# Editing a nanobody against Immunity protein 26

A phenylalanine on a loop of Immunity protein 26, from Gammaproteobacteria, marks a site that also offers tyrosines, lysines and a glycine-rich stretch of backbone. The binder facing it is a nanobody. All structures and binding effects here are computed, not measured, and may be mistaken.

Target sequence: MKVKYKEGDIFVIPMSNGKYALCQVVFAPKQKFKQAIGFCILSIQDTEEFEEKSSLTSLSFEKFGKVMKVIFTGNQNISKGIWKIIGHTNLTEEKKQLKIFNYAGGLYDGEEEIRRLSVAEYPNYTTMGVSGFELVDNVLINI

Starting nanobody: DVQLQASGGGSVQAGGSLRLSCVASQNINDLNFIGWYRQVPGSQRERVALIGAFFTDYAGSVEGRFTISRDNAKNSIYLQMNNLKPEDSAVYYCRAELYRPYWGQGTQVTVSS

Here is the predicted structure of the unmutated complex.
Amino acid sequence: MKVKYKEGDIFVIPMSNGKYALCQVVFAPKQKFKQAIGFCILSIQDTEEFEEKSSLTSLSFEKFGKVMKVIFTGNQNISKGIWKIIGHTNLTEEKKQLKIFNYAGGLYDGEEEIRRLSVAEYPNYTTMGVSGFELVDNVLINI
Amino acid sequence: DVQLQASGGGSVQAGGSLRLSCVASQNINDLNFIGWYRQVPGSQRERVALIGAFFTDYAGSVEGRFTISRDNAKNSIYLQMNNLKPEDSAVYYCRAELYRPYWGQGTQVTVSS
């Protein structure tokens, strides 16, 4: 039984350290990347509730010396309801830019490949790789 | 840095099969993805097949004929190439993606008619 989800949905990831990451779906592909989702992190918190003081501003994190605001991972946990959807709000224009990325040398806007990139251009773009859930947890606990 | 060692290339007649192997120097579960590209002289390297934690991604020209797989315990991926065509002749490169691309040495695949 699969839970439907869409861009703008707010959901919770239980972290290995007993805390919760409040997250928002920014990329919910239906075609080429349909097994993946992209999400940003809104806060790290002690409860799985959407608290009144929760910011909707996405957090930055560092990966290999590069500041990033989006994680791409498998859609299995959100589809199974393990990552519970607890709310929804429309994406800001800044968050809509988070699905512009480098996938395997192609520049994508969502599921549409716009052009190829040279290796010299790679620092200018988020690199899309569909991280396993262990890597996702590791990123979250080090925020 | 990720070190990649590819092997398994060779010559085969059209309709034949080959299996490529690539061994990574680090845990392939730590990579964003890993897979195969190929190149004919005078062209850019083109994607053949990629494998990540939750999906595989094939070029349309090889879908149904090539299968990528992984063995995490051996830090290895494999490309089973069936029903080979002369158009599949190329140097095949193993590629890993972390924060940038890493490439192995190429292995030549030659398919004669």

Numbering runs sequentially along each chain, without an antibody scheme. Edits always refer to the binder. Each round edits the running best, initially the starting nanobody, and is judged against it.

## The loops around target F64 and Y103

Round 1. Will the target be bound less tightly after N32->S + Y99->F?

Prediction: Yes, less tightly. Binder N32 in CDR1 rests on target G129, and Y99 in CDR3 on target F64. The edits shorten one side chain and strip the hydroxyl from the other. The variant cannot be placed reliably, so contacts do not explain the loss.

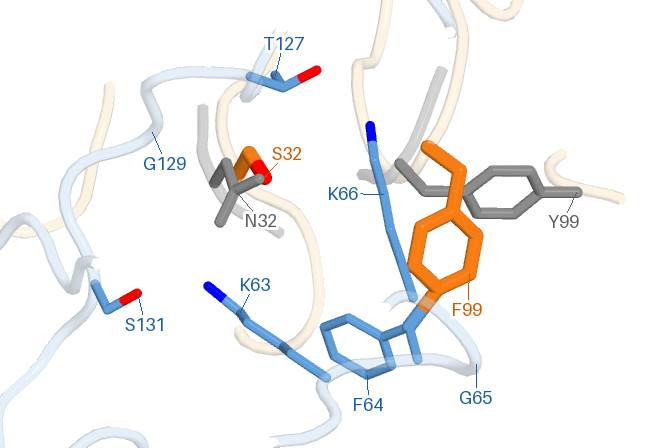
N32->S + Y99->F near target K63, F64 and G129, with old side chains gray, new ones orange and target residues blue. Each close-up shows one of several predicted models, with close polar atoms joined by dashes; the text counts only contacts that most of the models share.

Round 2. Does F33->M + F55->S + D57->T disrupt the binder's association with the target?

Prediction: Yes, association is disrupted. Binder F33, F55 and D57 all touch target Y103, and D57 also hydrogen-bonds to it and forms a salt bridge with target K32. No dependable pose emerges, but removing two rings and a charge plausibly strips this patch of support.

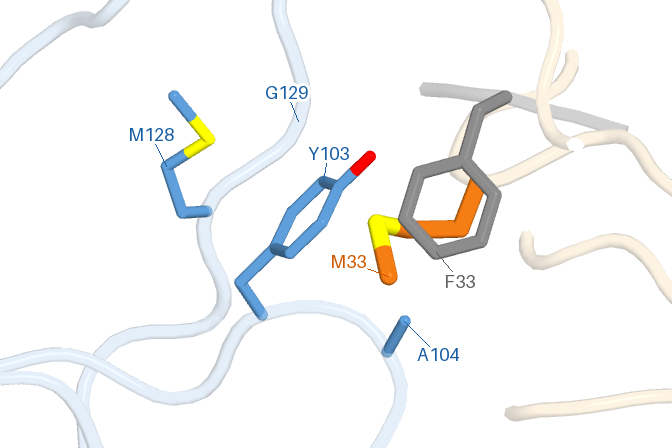
F33->M, laid onto the earlier design's pose, near target Y103 and A104.

Round 3. How would you characterise the binding outcome of N32->E + F33->R + L50->V?

Prediction: Impaired binding. Binder F33 and the CDR2 residue L50 give target Y103 nonpolar cover, which a charged arginine and a shorter valine may supply poorly. With the pose uncertain, glutamate's effect beside target G129 is unknown.

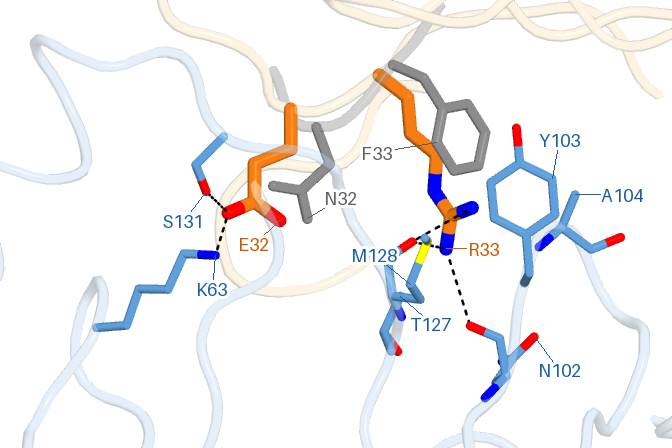
N32->E + F33->R near target K63, Y103 and A104.

Round 4. Will the target be bound less tightly after N32->D + Y99->E?

Prediction: No, more tightly. Binder D32 keeps asparagine's contact with target G129 and adds a salt bridge to target K63, while E99 still lies against target F64. Extra negative charge may suit this lysine-bearing edge, though neither edit is tested alone. Both enter the running best.

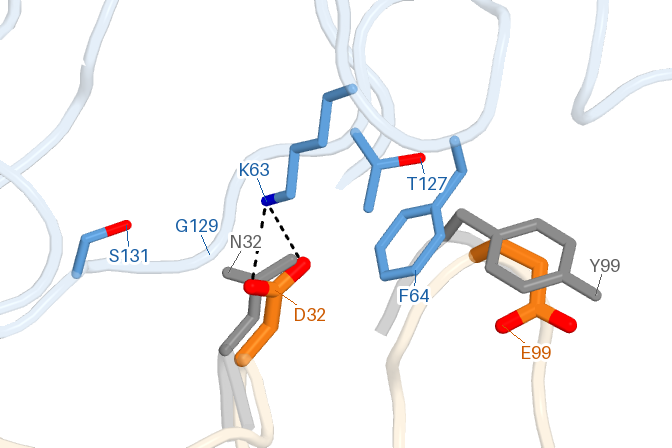
N32->D + Y99->E near target K63, F64 and G129.

## CDR2 and its neighbouring loops

Round 5. Does L50->Y + F54->Y disrupt association with the target?

Prediction: Yes, association is disrupted. In CDR2, L50 only grazes target Y103 and A104, whereas F54 nestles among target G74, Q76, S131, G132 and F133. The variant has no trustworthy pose. An added hydroxyl at 54 or a ring at 50 may be hard to accommodate.

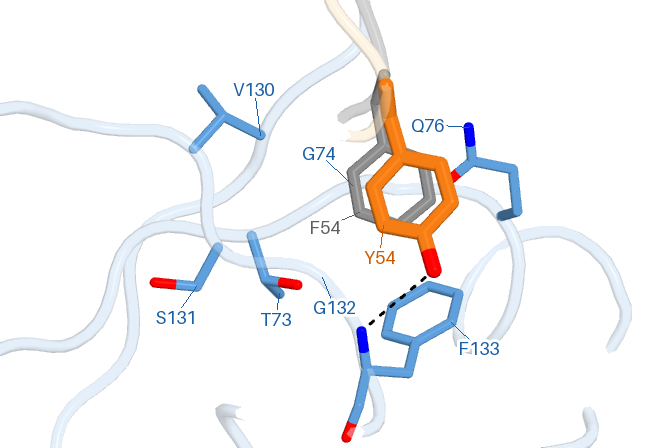
F54->Y near target G74, Q76, G132 and F133.

Round 6. What is the binding outcome of N29->L + F33->W + P101->D?

Prediction: Impaired binding. In CDR1, N29 brushes target L135 and F33 leans on target A104, while P101 in CDR3 meets target Y122. A larger ring could crowd the interface, or aspartate could sit poorly against tyrosine, but the pose is too uncertain to tell.

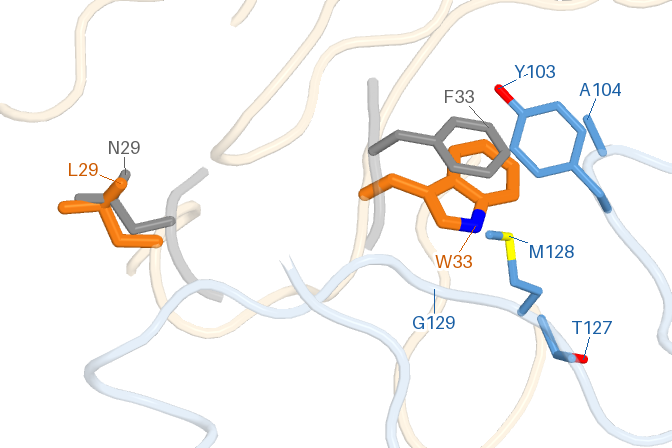
F33->W + N29->L near target Y103, A104 and G129.

Round 7. Will the target be bound less tightly after F33->Y + E97->W?

Prediction: Yes, less tightly. Binder F33 contacts target A104, and E97 in CDR3 contacts target T127. Both replacements add bulk, and tryptophan also removes a charge. Crowding is possible, although no reliable pose confirms it.

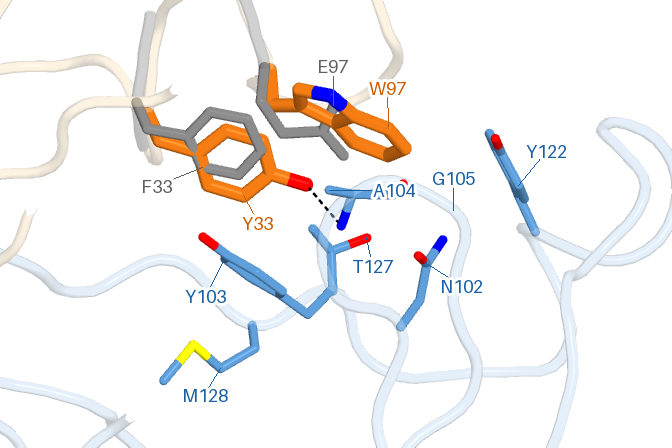
F33->Y + E97->W near target A104, Y122 and T127.

Round 8. Does F54->V + D57->L disrupt association with the target?

Prediction: Yes, association is severely disrupted. Valine lacks the reach of binder F54 across the patch around target G74 and F133. Leucine cannot reproduce D57's salt bridge to target K32 or its hydrogen bond to target Y103. Either loss could explain why the model finds no convincing pose.

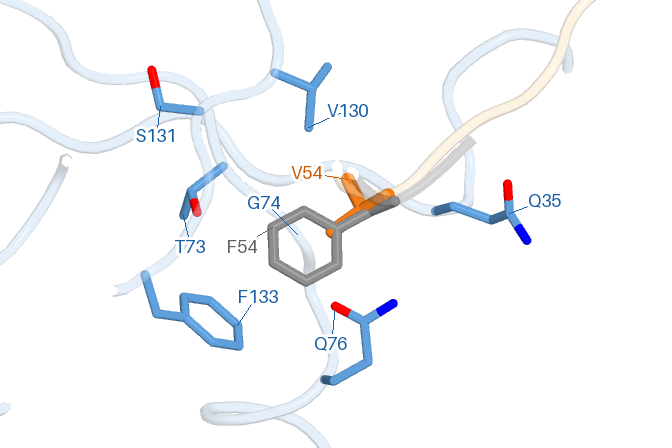
F54->V, laid onto the earlier design's pose, near target G74, Q76 and F133.

## CDR1 and CDR3, from target K63 to Y122

Round 9. How would you characterise the binding outcome of D32->N + Y58->I?

Prediction: Essentially unchanged binding. Asparagine keeps the contact with target G129 but loses the salt bridge to target K63. Position 58 in CDR2 has no lasting target contact either way. The bridge therefore seems dispensable here, unless isoleucine compensates indirectly. The running best keeps D32 and Y58.

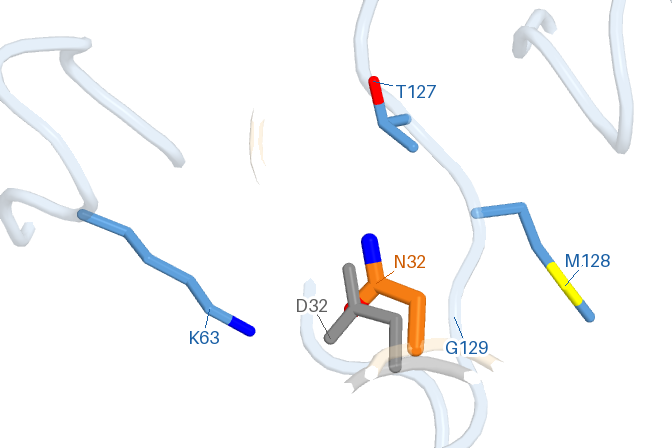
D32->N near target K63 and G129.

Round 10. Will the target be bound less tightly after D32->N + P101->A?

Prediction: Yes, far less tightly. The charge facing target K63 goes again, now along with the proline against target Y122, and no firm pose results. The contrast with round 9 points to P101->A or the combination, perhaps because alanine loosens CDR3 in this setting.

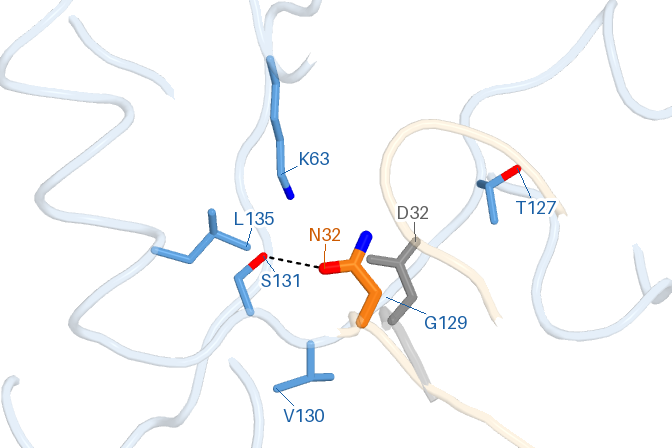
D32->N near target K63, G129 and S131.

Round 11. Does F54->A + E97->K disrupt association with the target?

Prediction: Yes, association is severely disrupted. Alanine removes the ring lying between target G74, Q76 and F133, while lysine reverses the charge beside target T127. The pose is unresolved, but an emptied patch or repulsion from the target's basic residues could be responsible.

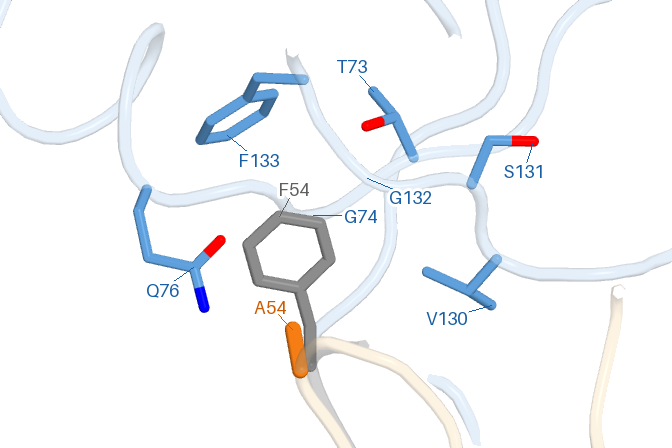
F54->A, laid onto the earlier design's pose, near target G74, Q76 and F133.

Round 12. What is the binding outcome of R95->G + E99->W + P101->A?

Prediction: Improved binding. Binder W99 spans target F64 and T127, where glutamate reached only F64. A101 touches target V119 in place of Y122, and G95 gives up arginine's contact with target A104. Elsewhere, binder D32 gains a hydrogen bond to target S131, and F54 reaches target T73.

The remodelled CDR3 may let the nanobody settle differently, which could explain why A101 is acceptable here. No single edit earns the credit, and all three join the running best.

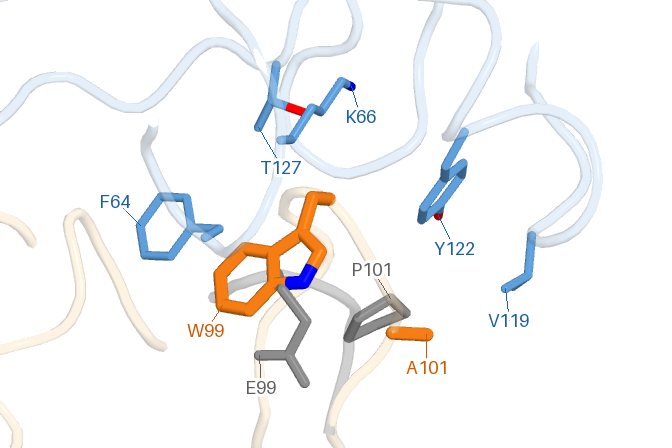
E99->W + P101->A near target F64, V119, Y122 and T127.

Round 13. Will the target be bound less tightly after D32->Y + F33->G + W99->Y?

Prediction: Yes, less tightly. Binder Y32 spreads as far as target F64 and L135, but trades the K63 salt bridge for a hydrogen bond and loses the hydrogen bond to S131. G33 abandons target Y103, A104 and G129, and Y99 keeps target F64 but loses T127. These losses apparently outweigh the gains, which include binder F55 reaching the target's own F33.

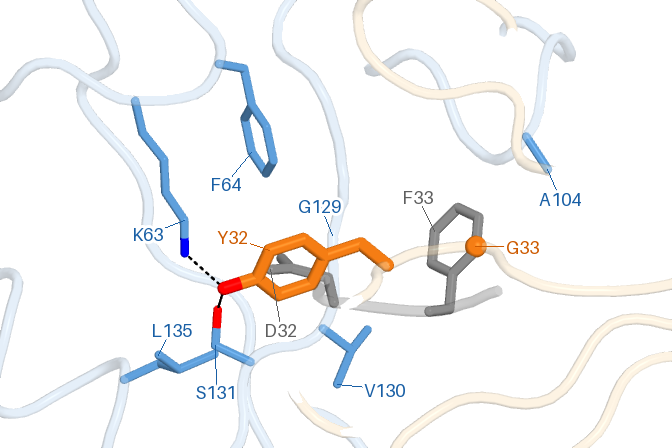
D32->Y + F33->G near target K63, A104, G129 and S131.

Round 14. Does L98->I + W99->T disrupt association with the target?

Prediction: No, association is promoted. Binder T99 gives up packing against target F64 but hydrogen-bonds to its backbone, and touches target Y122 and T127. I98 merely skims Y122, losing leucine's contact with T127 and backbone hydrogen bond to target N102. Binder E97 loses its salt bridge to target R116 and hydrogen bond to Y122.

Meanwhile the framework engages, with Y37 on target A104 and Q44 making a backbone hydrogen bond to target R116. A smaller CDR3 tip may allow this approach. Both edits pass into the running best.

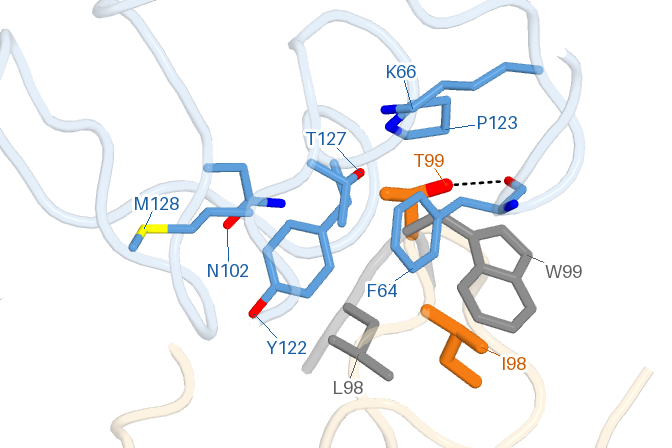
W99->T + L98->I near target F64, N102, Y122 and T127.

Round 15. How would you characterise the binding outcome of D32->Q + E97->A + T99->W?

Prediction: Greatly impaired binding. The edits remove the charge paired with target K63, trim the side chain now on target F64, and replace the hydroxyl bonded to F64's backbone. No credible pose remains. Tryptophan featured in round 12's gain, so its value probably depends on its neighbours.

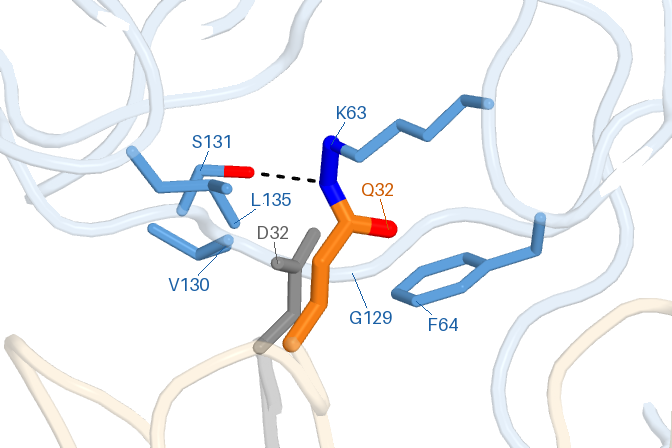
D32->Q near target K63, F64 and S131.

Round 16. Will the target be bound less tightly after D32->Q + I98->L?

Prediction: Yes, far less tightly. Binder Q32 still hydrogen-bonds to target S131 but has no salt bridge to K63, and L98 only brushes target N102 and Y122. Binder E97 reaches target A104, but Y37 leaves it and Q44 parts from target R116. Either edit may shift the nanobody enough to cost these framework contacts.

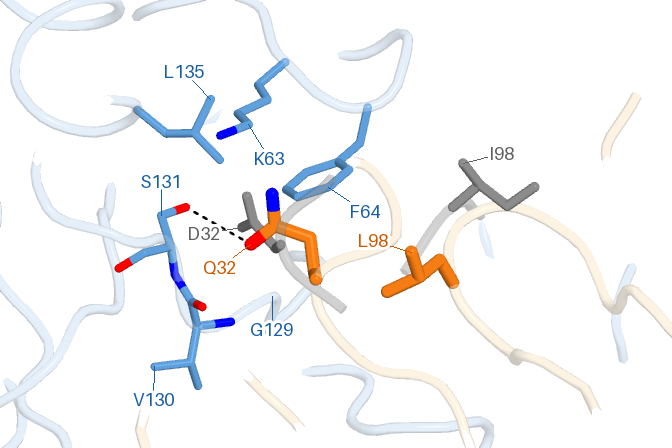
D32->Q + I98->L near target K63, F64 and S131.

## The whole interface

The best design comes from round 14 and differs from the start by N32->D + R95->G + L98->I + Y99->T + P101->A. It is predicted to bind far better than the starting nanobody, with moderate confidence in the modelled interface.

Final nanobody: DVQLQASGGGSVQAGGSLRLSCVASQNINDLDFIGWYRQVPGSQRERVALIGAFFTDYAGSVEGRFTISRDNAKNSIYLQMNNLKPEDSAVYYCGAEITRAYWGQGTQVTVSS

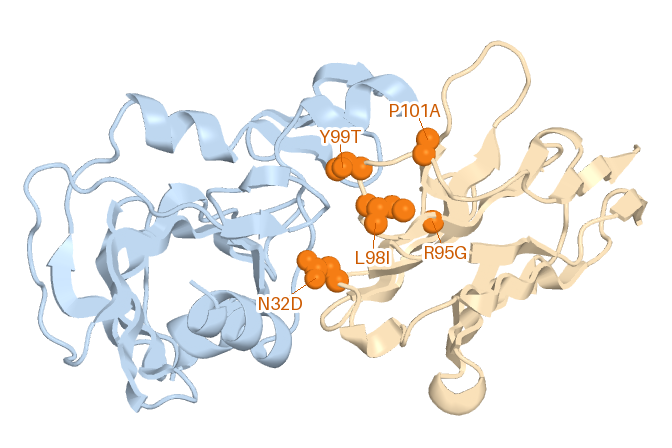
The final complex, with the target pale blue, the binder pale orange and side chains that differ from the start as orange spheres.

The predictions favor phenylalanine at binder 54, against target G74, Q76 and F133, and at binder 33, beside target Y103 and G129. Binder L50 and the hydrogen-bonding D57 complete the cover of Y103. Every variant altering these positions is predicted to bind worse, though always with other edits present.

At binder 32 they favor a short acid that reaches target K63 and S131, although asparagine is tolerated in one setting. In CDR3 they favor E97 against target F64 and a small hydroxyl-bearing residue at 99 for F64's backbone, alongside G95, I98 and A101. That loop accompanies framework contacts from Y37 to target A104, Q44 and E46 to target R116, and R45 and W103 to target V119.

The predictions argue against shrinking or enlarging the rings at 33 and 54, lengthening residue 32, or giving up the acids at 57 and 97. They also caution against assuming that an edit accepted in one CDR3 will suit another.